# Refining an antibody Fv against ADP-ribose pyrophosphatase

ADP-ribose pyrophosphatase hydrolyses ADP-ribose to AMP and ribose 5-phosphate.

Target sequence: MIYDDDQEICNGEVCFVLIKRKNEPYKDFWALPGGFVEYGETVEAAASREAKEETGLEIDLKDLIGVYSNPERDPRGHTVSVVFLAHKSSGKLTADTDAEDAQYFSIPEMLELDLAFDHRQIIEEGLKIFNKYNE

Starting Fv: VH: EVQLVQSGAEVKKPGASVKVSCKASGYDFARRIIHWVRQAPGQGLEWIGGIYPSIGYTFYRRKFQGRVTMTADTSTSTVYMELSSLRSEDTAVYYCARPPQGRRGFKYWGQGTLVTVSS VL: DVQVTQSPSSLSASVGDRVTITCRSSESLLYIDGIYLLSWYLHKPGKAPQLLIYEASFRASGVPDRFSGSGSGTDFTLTISSLQPEDFATYYCQQSAYVQYTFGQGTKVEIK

Backbone model:
Amino acid sequence: MIYDDDQEICNGEVCFVLIKRKNEPYKDFWALPGGFVEYGETVEAAASREAKEETGLEIDLKDLIGVYSNPERDPRGHTVSVVFLAHKSSGKLTADTDAEDAQYFSIPEMLELDLAFDHRQIIEEGLKIFNKYNE
Amino acid sequence: EVQLVQSGAEVKKPGASVKVSCKASGYDFARRIIHWVRQAPGQGLEWIGGIYPSIGYTFYRRKFQGRVTMTADTSTSTVYMELSSLRSEDTAVYYCARPPQGRRGFKYWGQGTLVTVSS
Amino acid sequence: DVQVTQSPSSLSASVGDRVTITCRSSESLLYIDGIYLLSWYLHKPGKAPQLLIYEASFRASGVPDRFSGSGSGTDFTLTISSLQPEDFATYYCQQSAYVQYTFGQGTKVEIK
């Protein structure tokens, strides 16, 4: 869950990066950037690598939001997601060739999107942690 | 089917606070932002702020920051707007409102609540 | 904050007249893919505002086709092709491209 607070990008607001899904399941829904951990890779390294691959952004991991392991969460198979709160450190947002789109959303915009999988739950929980950082 | 029903008119003295309620029905209350808009006599419409009920996430117009507090009770599908340190210029009709989706304009409105601030 | 300014502030018209109201924004209201987040409302005393147009040019459900919206960038127009007795009201534009949502000052349409 990647946030950016650059005044020029986010019009003086904080905003978050989502990707639009190109394929089923959840085609045309928005999702958090991410992907599978590769052999020999930590979950932290995988998060940073996937952020770069899917969004073009370098990130600083800030906190663990949680581990999401409901057996039904992904219709493709039994998956476990480890989700981090991260701040964009550098780069320009660009979509991967496999993603239809990657965009910044303000918090109100993000909360009303059509969100894939269990990502609404993840985003709501992540925003509680994010608010702790901005108190 | 979507309905927003507000609490009744209020009369307050300067320096007091007022708390207006908006009970929602006919949609997924927790997952839709509800906004507040007011109109003072002889004035235009003014956006006050909004709340996402599921986690209580609030967004306020800067001029009201520090005087307005919005809360939600998902068990009763009701949002509240509290405005403190009332002045005579806060006399207005207060509306709760929401778009059907995203930022597509406010299609659904409450009936309005007149708040009168007088000594 | 993004300001939206309506013109004129008031006008007098007769039933059957073509009415045009403009709204100018201090910033572009472009969102994505050519979508402009500008809405138009009709407001009568004692009633809640009624949404007429959203996303600059789309009529809300139940709104008569005599109402149309147009414009892009910073300049937007509401047109009433043939004014009806029920159309005498105050009209507002509203931007939602930036979270500090703002309304225009209003345009009062009165009977001539």

The binding site centred on two helices. One carried hydrophobic Ile107, Pro108 and Leu111 beside acidic Glu109 and Glu112, and the other presented Arg120 and Glu124. Nearby strands and loops added Trp30, Phe105, Leu113 and Asp114.

Antibody residues are prefixed H: (heavy) or L: (light) and numbered sequentially along each chain; target residues have no prefix. All structures and binding outcomes here were predicted by computer, not measured.

## H:Ile33→Leu + H:Tyr57→Arg + H:Arg103→Leu + L:Tyr98→Arg

Initially, H:Ile33 lay against Pro108 and Glu112, H:Tyr57 against Ile107, and L:Tyr98 against Asn11, while H:Arg103 formed a salt bridge with Glu109. Predicted binding was far weaker in the mutant, which could not be placed reliably. A charge beside hydrophobic Ile107 may have been costly, but no single substitution could be blamed.

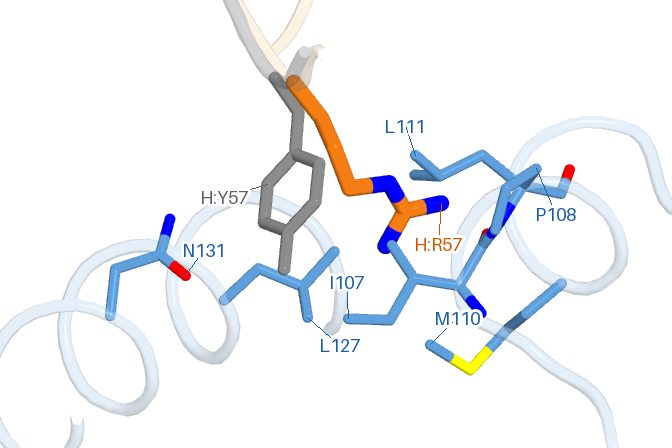
H:Tyr57→Arg overlaid on the earlier pose near Ile107, Pro108 and Leu111, with the old side chain gray, the new one orange and target residues blue. In every panel, a dashed line is a polar contact in that particular model; the description keeps to bonds found in a majority of the models.

## H:Phe59→Tyr + L:Tyr31→Thr

H:Phe59 rested on Pro108, and L:Tyr31 hydrogen-bonded to Glu109. These substitutions were predicted to impair binding, so the starting design remained. No dependable pose emerged; threonine may have been too short to reach Glu109, or the added hydroxyl unwelcome beside Pro108.

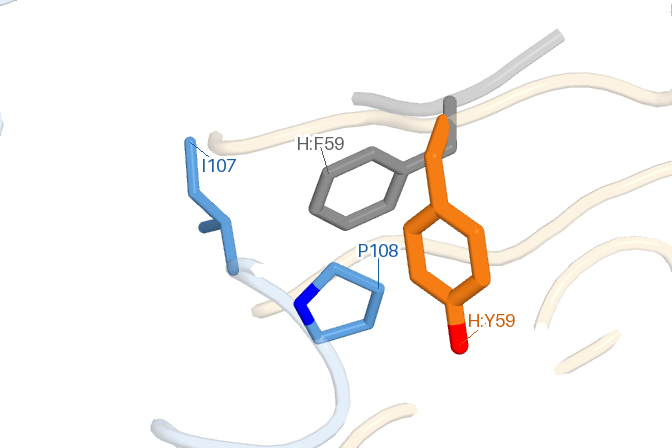
H:Phe59→Tyr beside Ile107 and Pro108.

## H:Arg104→Phe + H:Lys107→Leu

Neither of these basic CDR-H3 residues made a lasting target contact. Replacing them strengthened predicted binding, and both substitutions were kept. H:Phe104 lay against Glu109 and Glu112, whose methylene groups offer a ring some nonpolar surface, while H:Leu107 stayed clear of the target. The new packing plausibly helped, although it was not tested alone.

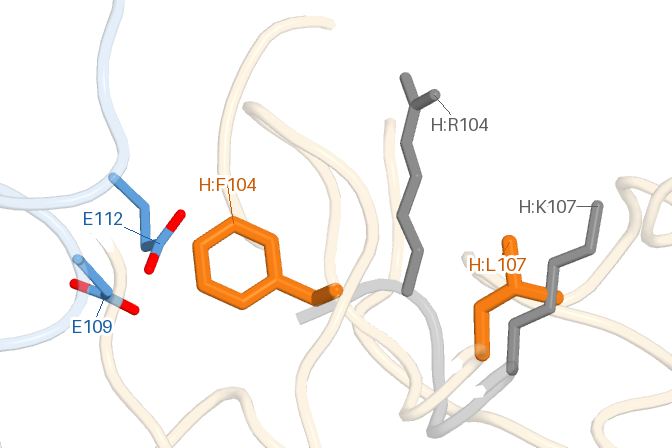
H:Arg104→Phe + H:Lys107→Leu with Glu109 and Glu112.

## H:Pro99→Phe

H:Pro99 had no persistent partner on the target. Phenylalanine was predicted to improve binding and was carried forward. Its ring reached Glu112, and hydrogen bonds appeared from H:His35 to Glu112 and from H:Gln101 to Asp114. H:Tyr57 also gained Pro108, though L:Tyr31 lost its packing against Glu109. The larger residue probably filled a gap and settled its neighbours.

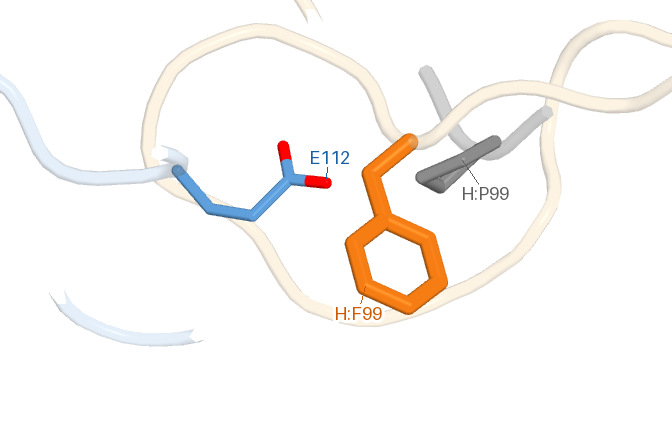
H:Pro99→Phe beside Glu112.

## H:Tyr52→Phe

H:Tyr52 pressed against Leu111 and Glu124 and hydrogen-bonded to Arg120 and Glu124. Removing its hydroxyl made predicted binding far weaker, and tyrosine was retained. The ring still packed, but those hydrogen bonds vanished, the pose shifted, and H:His35 lost its bond to Glu112. The hydroxyl apparently anchored the Fv's orientation.

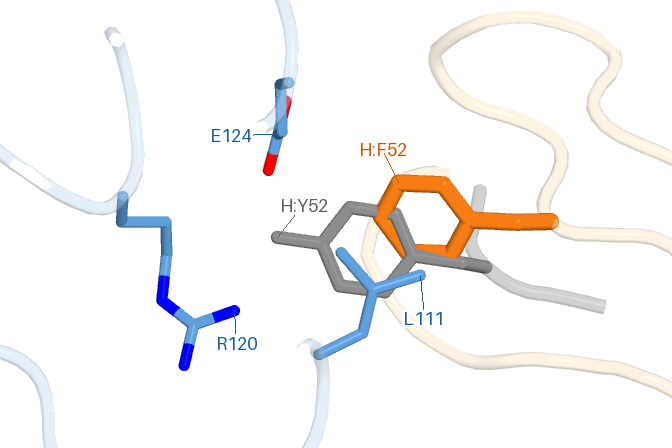
H:Tyr52→Phe among Leu111, Arg120 and Glu124.

## L:Asp33→Ile

L:Asp33 sat near the similarly charged Asp101. Predicted binding was essentially unchanged with isoleucine, so aspartate stayed. The new side chain found no regular partner, suggesting that relieving this repulsion offered little net benefit.

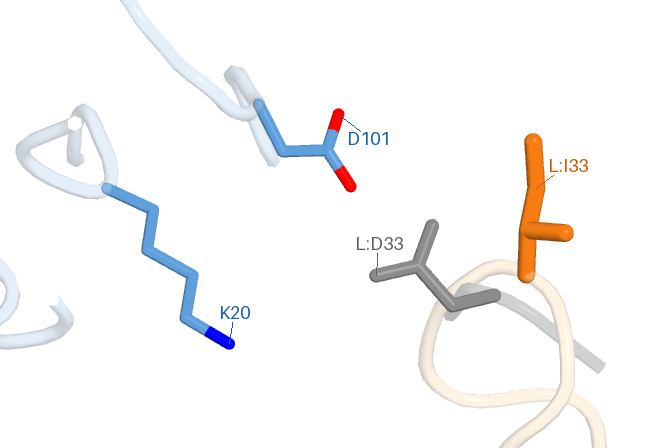
L:Asp33→Ile near Lys20 and Asp101.

## H:Gly102→Asn

H:Gly102 shared a main-chain hydrogen bond with Glu112. The mutant was predicted to bind about as well as the best design so far and was not adopted. Asparagine preserved that bond, touched Asp114 and hydrogen-bonded to its backbone. The cost of desolvating the amide may have cancelled these gains.

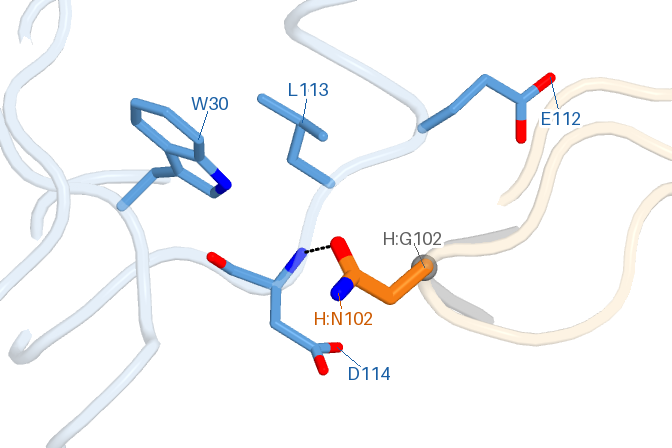
H:Gly102→Asn with Glu112, Leu113 and Asp114.

## H:Arg103→Lys + L:Tyr31→Trp

By this stage H:Arg103 had no stable contact, and L:Tyr31 leaned on Phe105. The pair was predicted to improve binding and entered the best design so far. H:Lys103 remained unengaged, whereas L:Trp31 spanned Phe105 and Leu113. Broader hydrophobic coverage may have contributed, but the substitutions were not separated.

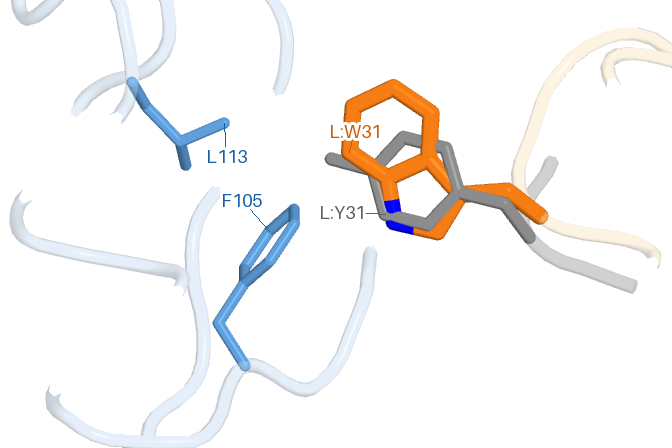
L:Tyr31→Trp beside Phe105 and Leu113.

## H:Arg32→Asp + H:Ser54→His + H:Tyr57→Asp + L:Asp33→Tyr

H:Arg32 lay near Arg120, H:Ser54 hydrogen-bonded to Glu124, H:Tyr57 covered Ile107 and Pro108, and L:Asp33 now formed a salt bridge with Lys20. Predicted binding fell sharply, and the mutant was discarded without yielding a trustworthy pose. Crowding at Glu124 and a carboxylate against the hydrophobic patch were possible causes.

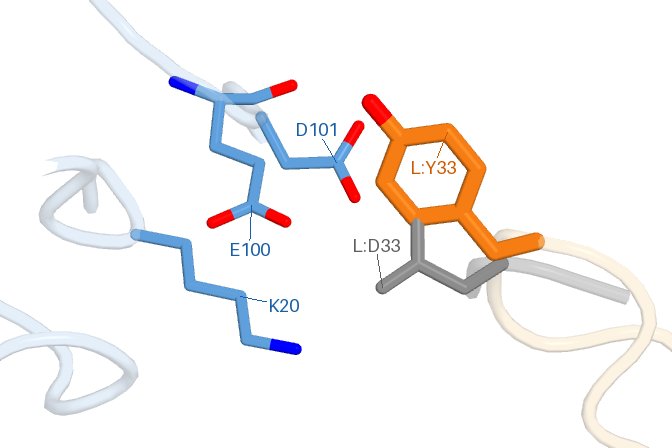
L:Asp33→Tyr overlaid on the earlier pose near Lys20, Glu100 and Asp101.

## H:Arg31→Thr + L:Ile32→Val

H:Arg31 lay along Arg120 and paired with Glu124, while L:Ile32 touched Trp30, Gln103 and Phe105. Predicted binding hardly moved, and the mutant was set aside. Threonine kept the Arg120 contact without the salt bridge, and valine no longer reached Trp30. Elsewhere, L:Trp31 gained a hydrogen bond to Glu109 and H:Phe104 lost Leu113. The salt bridge seemed dispensable, perhaps because it held a positive charge near Arg120.

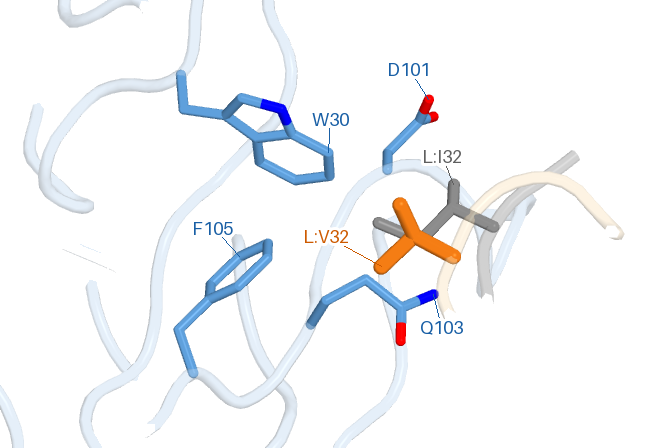
L:Ile32→Val with Trp30, Gln103 and Phe105.

## H:Tyr52→Arg + H:Gln101→Arg + L:Ser96→Tyr + L:Val99→Ala

H:Tyr52 linked Arg120 and Glu124, H:Gln101 bonded to Asp114, L:Ser96 grazed Glu109, and L:Val99 met Pro108 and Glu109. The combination was predicted to impair binding severely and was dropped. Its pose was too uncertain to interpret, though the earlier phenylalanine mutant made the loss of H:Tyr52 a likely contributor.

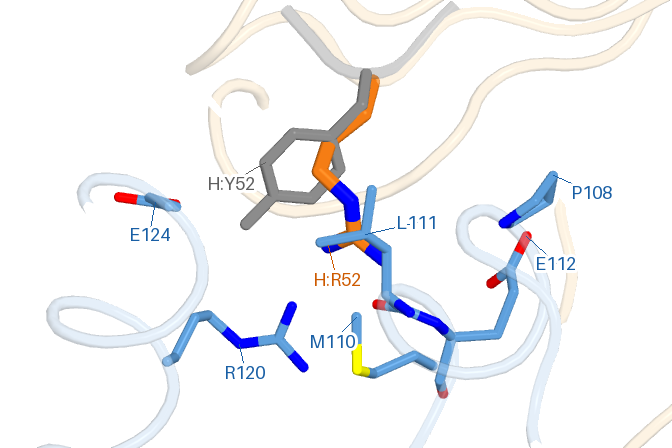
H:Tyr52→Arg overlaid on the earlier pose near Leu111, Arg120 and Glu124.

## H:Gly102→Arg

H:Gly102 still held the backbone of Glu112. With arginine, predicted binding was weaker, so glycine stayed. H:Arg102 only brushed Glu112 and Leu113, and the main-chain bond disappeared. Despite some new contacts elsewhere, H:His35 lost Glu112, and H:Phe104 lost Glu109 and Leu113. Since asparagine had been tolerated, arginine's bulk or charge probably displaced the loop.

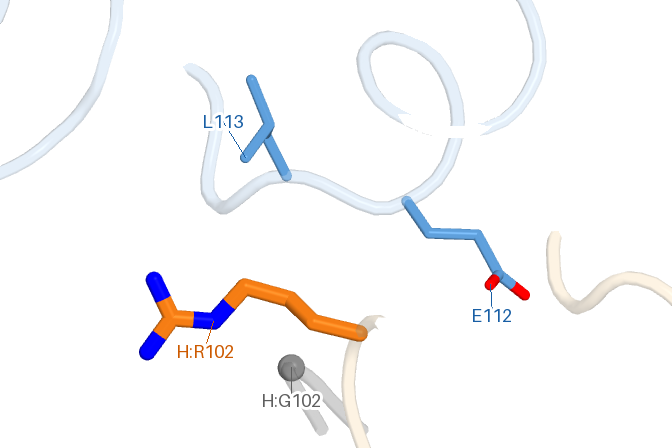
H:Gly102→Arg near Glu112 and Leu113, with the previous binder overlaid on the new pose.

## L:Trp31→Gln + L:Tyr98→Leu

L:Trp31 covered Phe105 and Leu113, while L:Tyr98 scarcely reached Asn11. Predicted binding was about the same, and neither substitution was kept. Glutamine skimmed Gln103 and Phe105, and leucine lightly touched Glu109. The contacts did not explain this tolerance, which cautioned against treating tryptophan as essential.

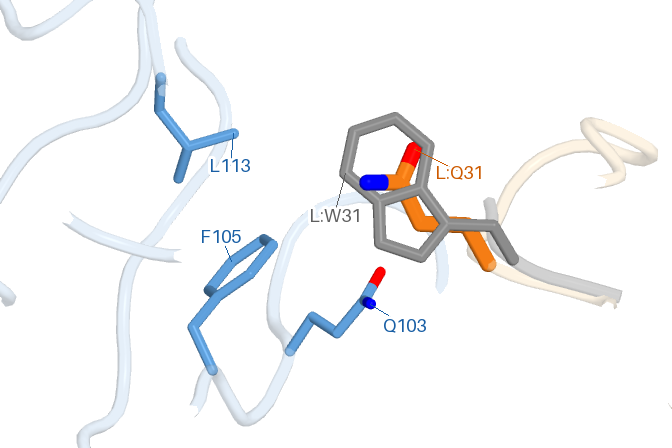
L:Trp31→Gln with Gln103, Phe105 and Leu113.

## H:Arg31→Thr + H:Arg32→His + H:Gly105→Tyr + L:Ile32→Val

H:Arg31 contacted Arg120 and Glu124, H:Arg32 placed its charge near Arg120, H:Gly105 had no steady partner, and L:Ile32 met Trp30, Gln103 and Phe105. Predicted binding was stronger, and all four substitutions were adopted.

H:Thr31 retained Arg120, and L:Val32 kept isoleucine's partners. Neither H:His32 nor H:Tyr105 engaged the target consistently, but H:Tyr57 reached Leu111 and H:Gln101 bonded to the Leu113 backbone. Because the threonine and valine pair had been neutral, the gain probably required H:His32, H:Tyr105 or both, perhaps through reduced repulsion or altered loop support.

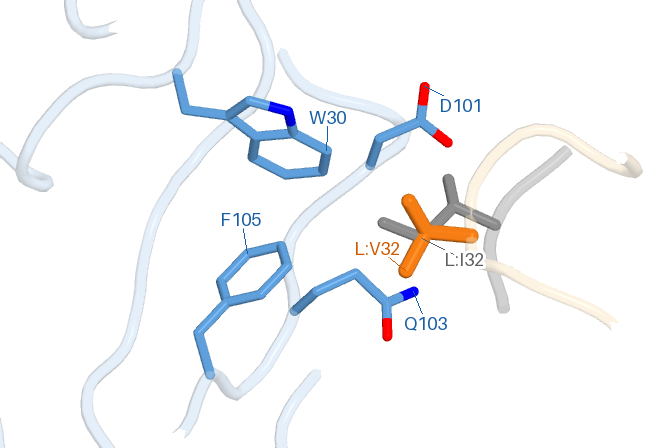
L:Ile32→Val beside Trp30, Gln103 and Phe105.

## H:Leu107→Ala

H:Leu107 made no sustained target contact. Shortening it left predicted binding much the same, and leucine was retained. Alanine likewise stayed off the target, suggesting that size mattered little here.

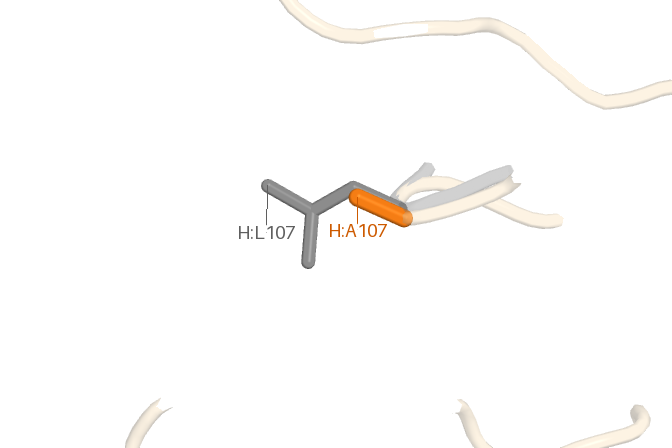
H:Leu107→Ala, with no target residue near enough to draw.

## H:Thr31→Asn + L:Val32→Ile

H:Thr31 touched Arg120, and L:Val32 nestled against Trp30, Gln103 and Phe105. The mutant showed no appreciable change in predicted binding and was not pursued. Both replacements kept the same partners, which probably explained the tolerance.

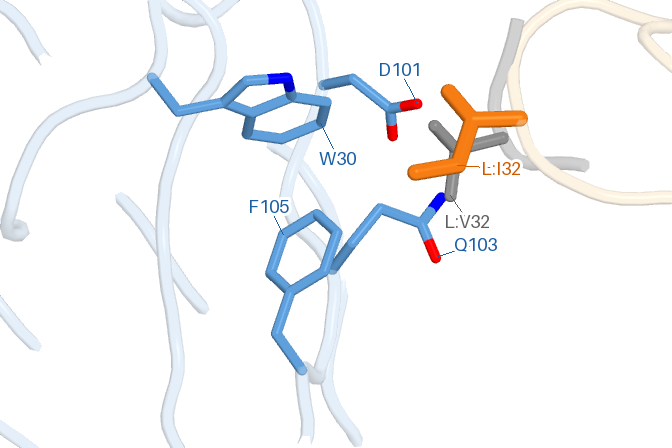
L:Val32→Ile with Trp30, Gln103 and Phe105.

## H:Thr31→Ser + H:Lys103→Arg

H:Thr31 rested on Arg120, and H:Lys103 just reached Glu112. Predicted binding was comparable, so the best design so far stood. Serine grazed Arg120 and Glu124, arginine remained marginal at Glu112, and H:Gln101 lost its bond to the Leu113 backbone. Both substituted positions appeared peripheral.

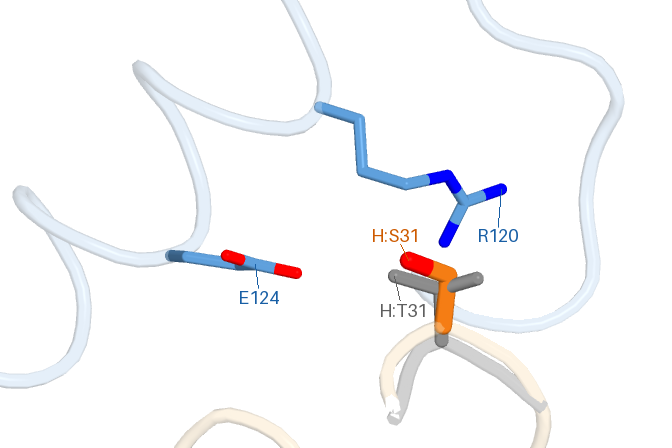
H:Thr31→Ser near Arg120 and Glu124.

## The resulting design and the target's preferences

The best design overall carried H:Arg31→Thr + H:Arg32→His + H:Pro99→Phe + H:Arg103→Lys + H:Arg104→Phe + H:Gly105→Tyr + H:Lys107→Leu + L:Tyr31→Trp + L:Ile32→Val. Its predicted binding was far stronger than that of the starting Fv, and its interface was modelled with confidence.

Final Fv: VH: EVQLVQSGAEVKKPGASVKVSCKASGYDFATHIIHWVRQAPGQGLEWIGGIYPSIGYTFYRRKFQGRVTMTADTSTSTVYMELSSLRSEDTAVYYCARFPQGKFYFLYWGQGTLVTVSS VL: DVQVTQSPSSLSASVGDRVTITCRSSESLLWVDGIYLLSWYLHKPGKAPQLLIYEASFRASGVPDRFSGSGSGTDFTLTISSLQPEDFATYYCQQSAYVQYTFGQGTKVEIK

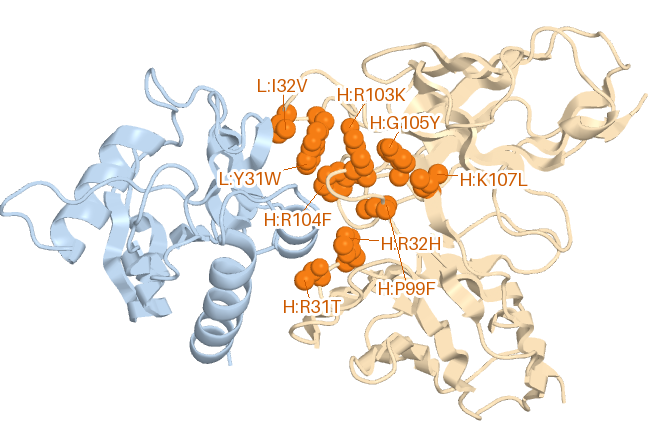
The final complex, with the target pale blue, the binder pale orange and side chains differing from the start as orange spheres.

The predictions favored tyrosine at H:52, with its ring on Leu111 and its hydroxyl bonded to Arg120 and Glu124. Nearby, the design retained small, polar H:Ser54 at Glu124 and hydrophobic H:Ile55 at Leu127, while H:Ile33, H:Tyr57, H:Phe59 and L:Val99 surrounded Pro108. None of these neighbours was tested alone.

Around acidic Glu109 and Glu112, the predictions favored aromatic packing by H:Phe99 and H:Phe104, supported by hydrogen bonds from H:His35 and the H:102 backbone to Glu112, and from H:Gln101 to Asp114. Glycine or asparagine suited H:102, and valine or isoleucine suited L:32 beside Phe105. H:31 and H:107 accepted varied side chains.

The changes to avoid were removing the H:Tyr52 hydroxyl and placing arginine at H:102. Combined substitutions also argued, less decisively, against a charge at H:57 or a positive residue at H:32 near Arg120.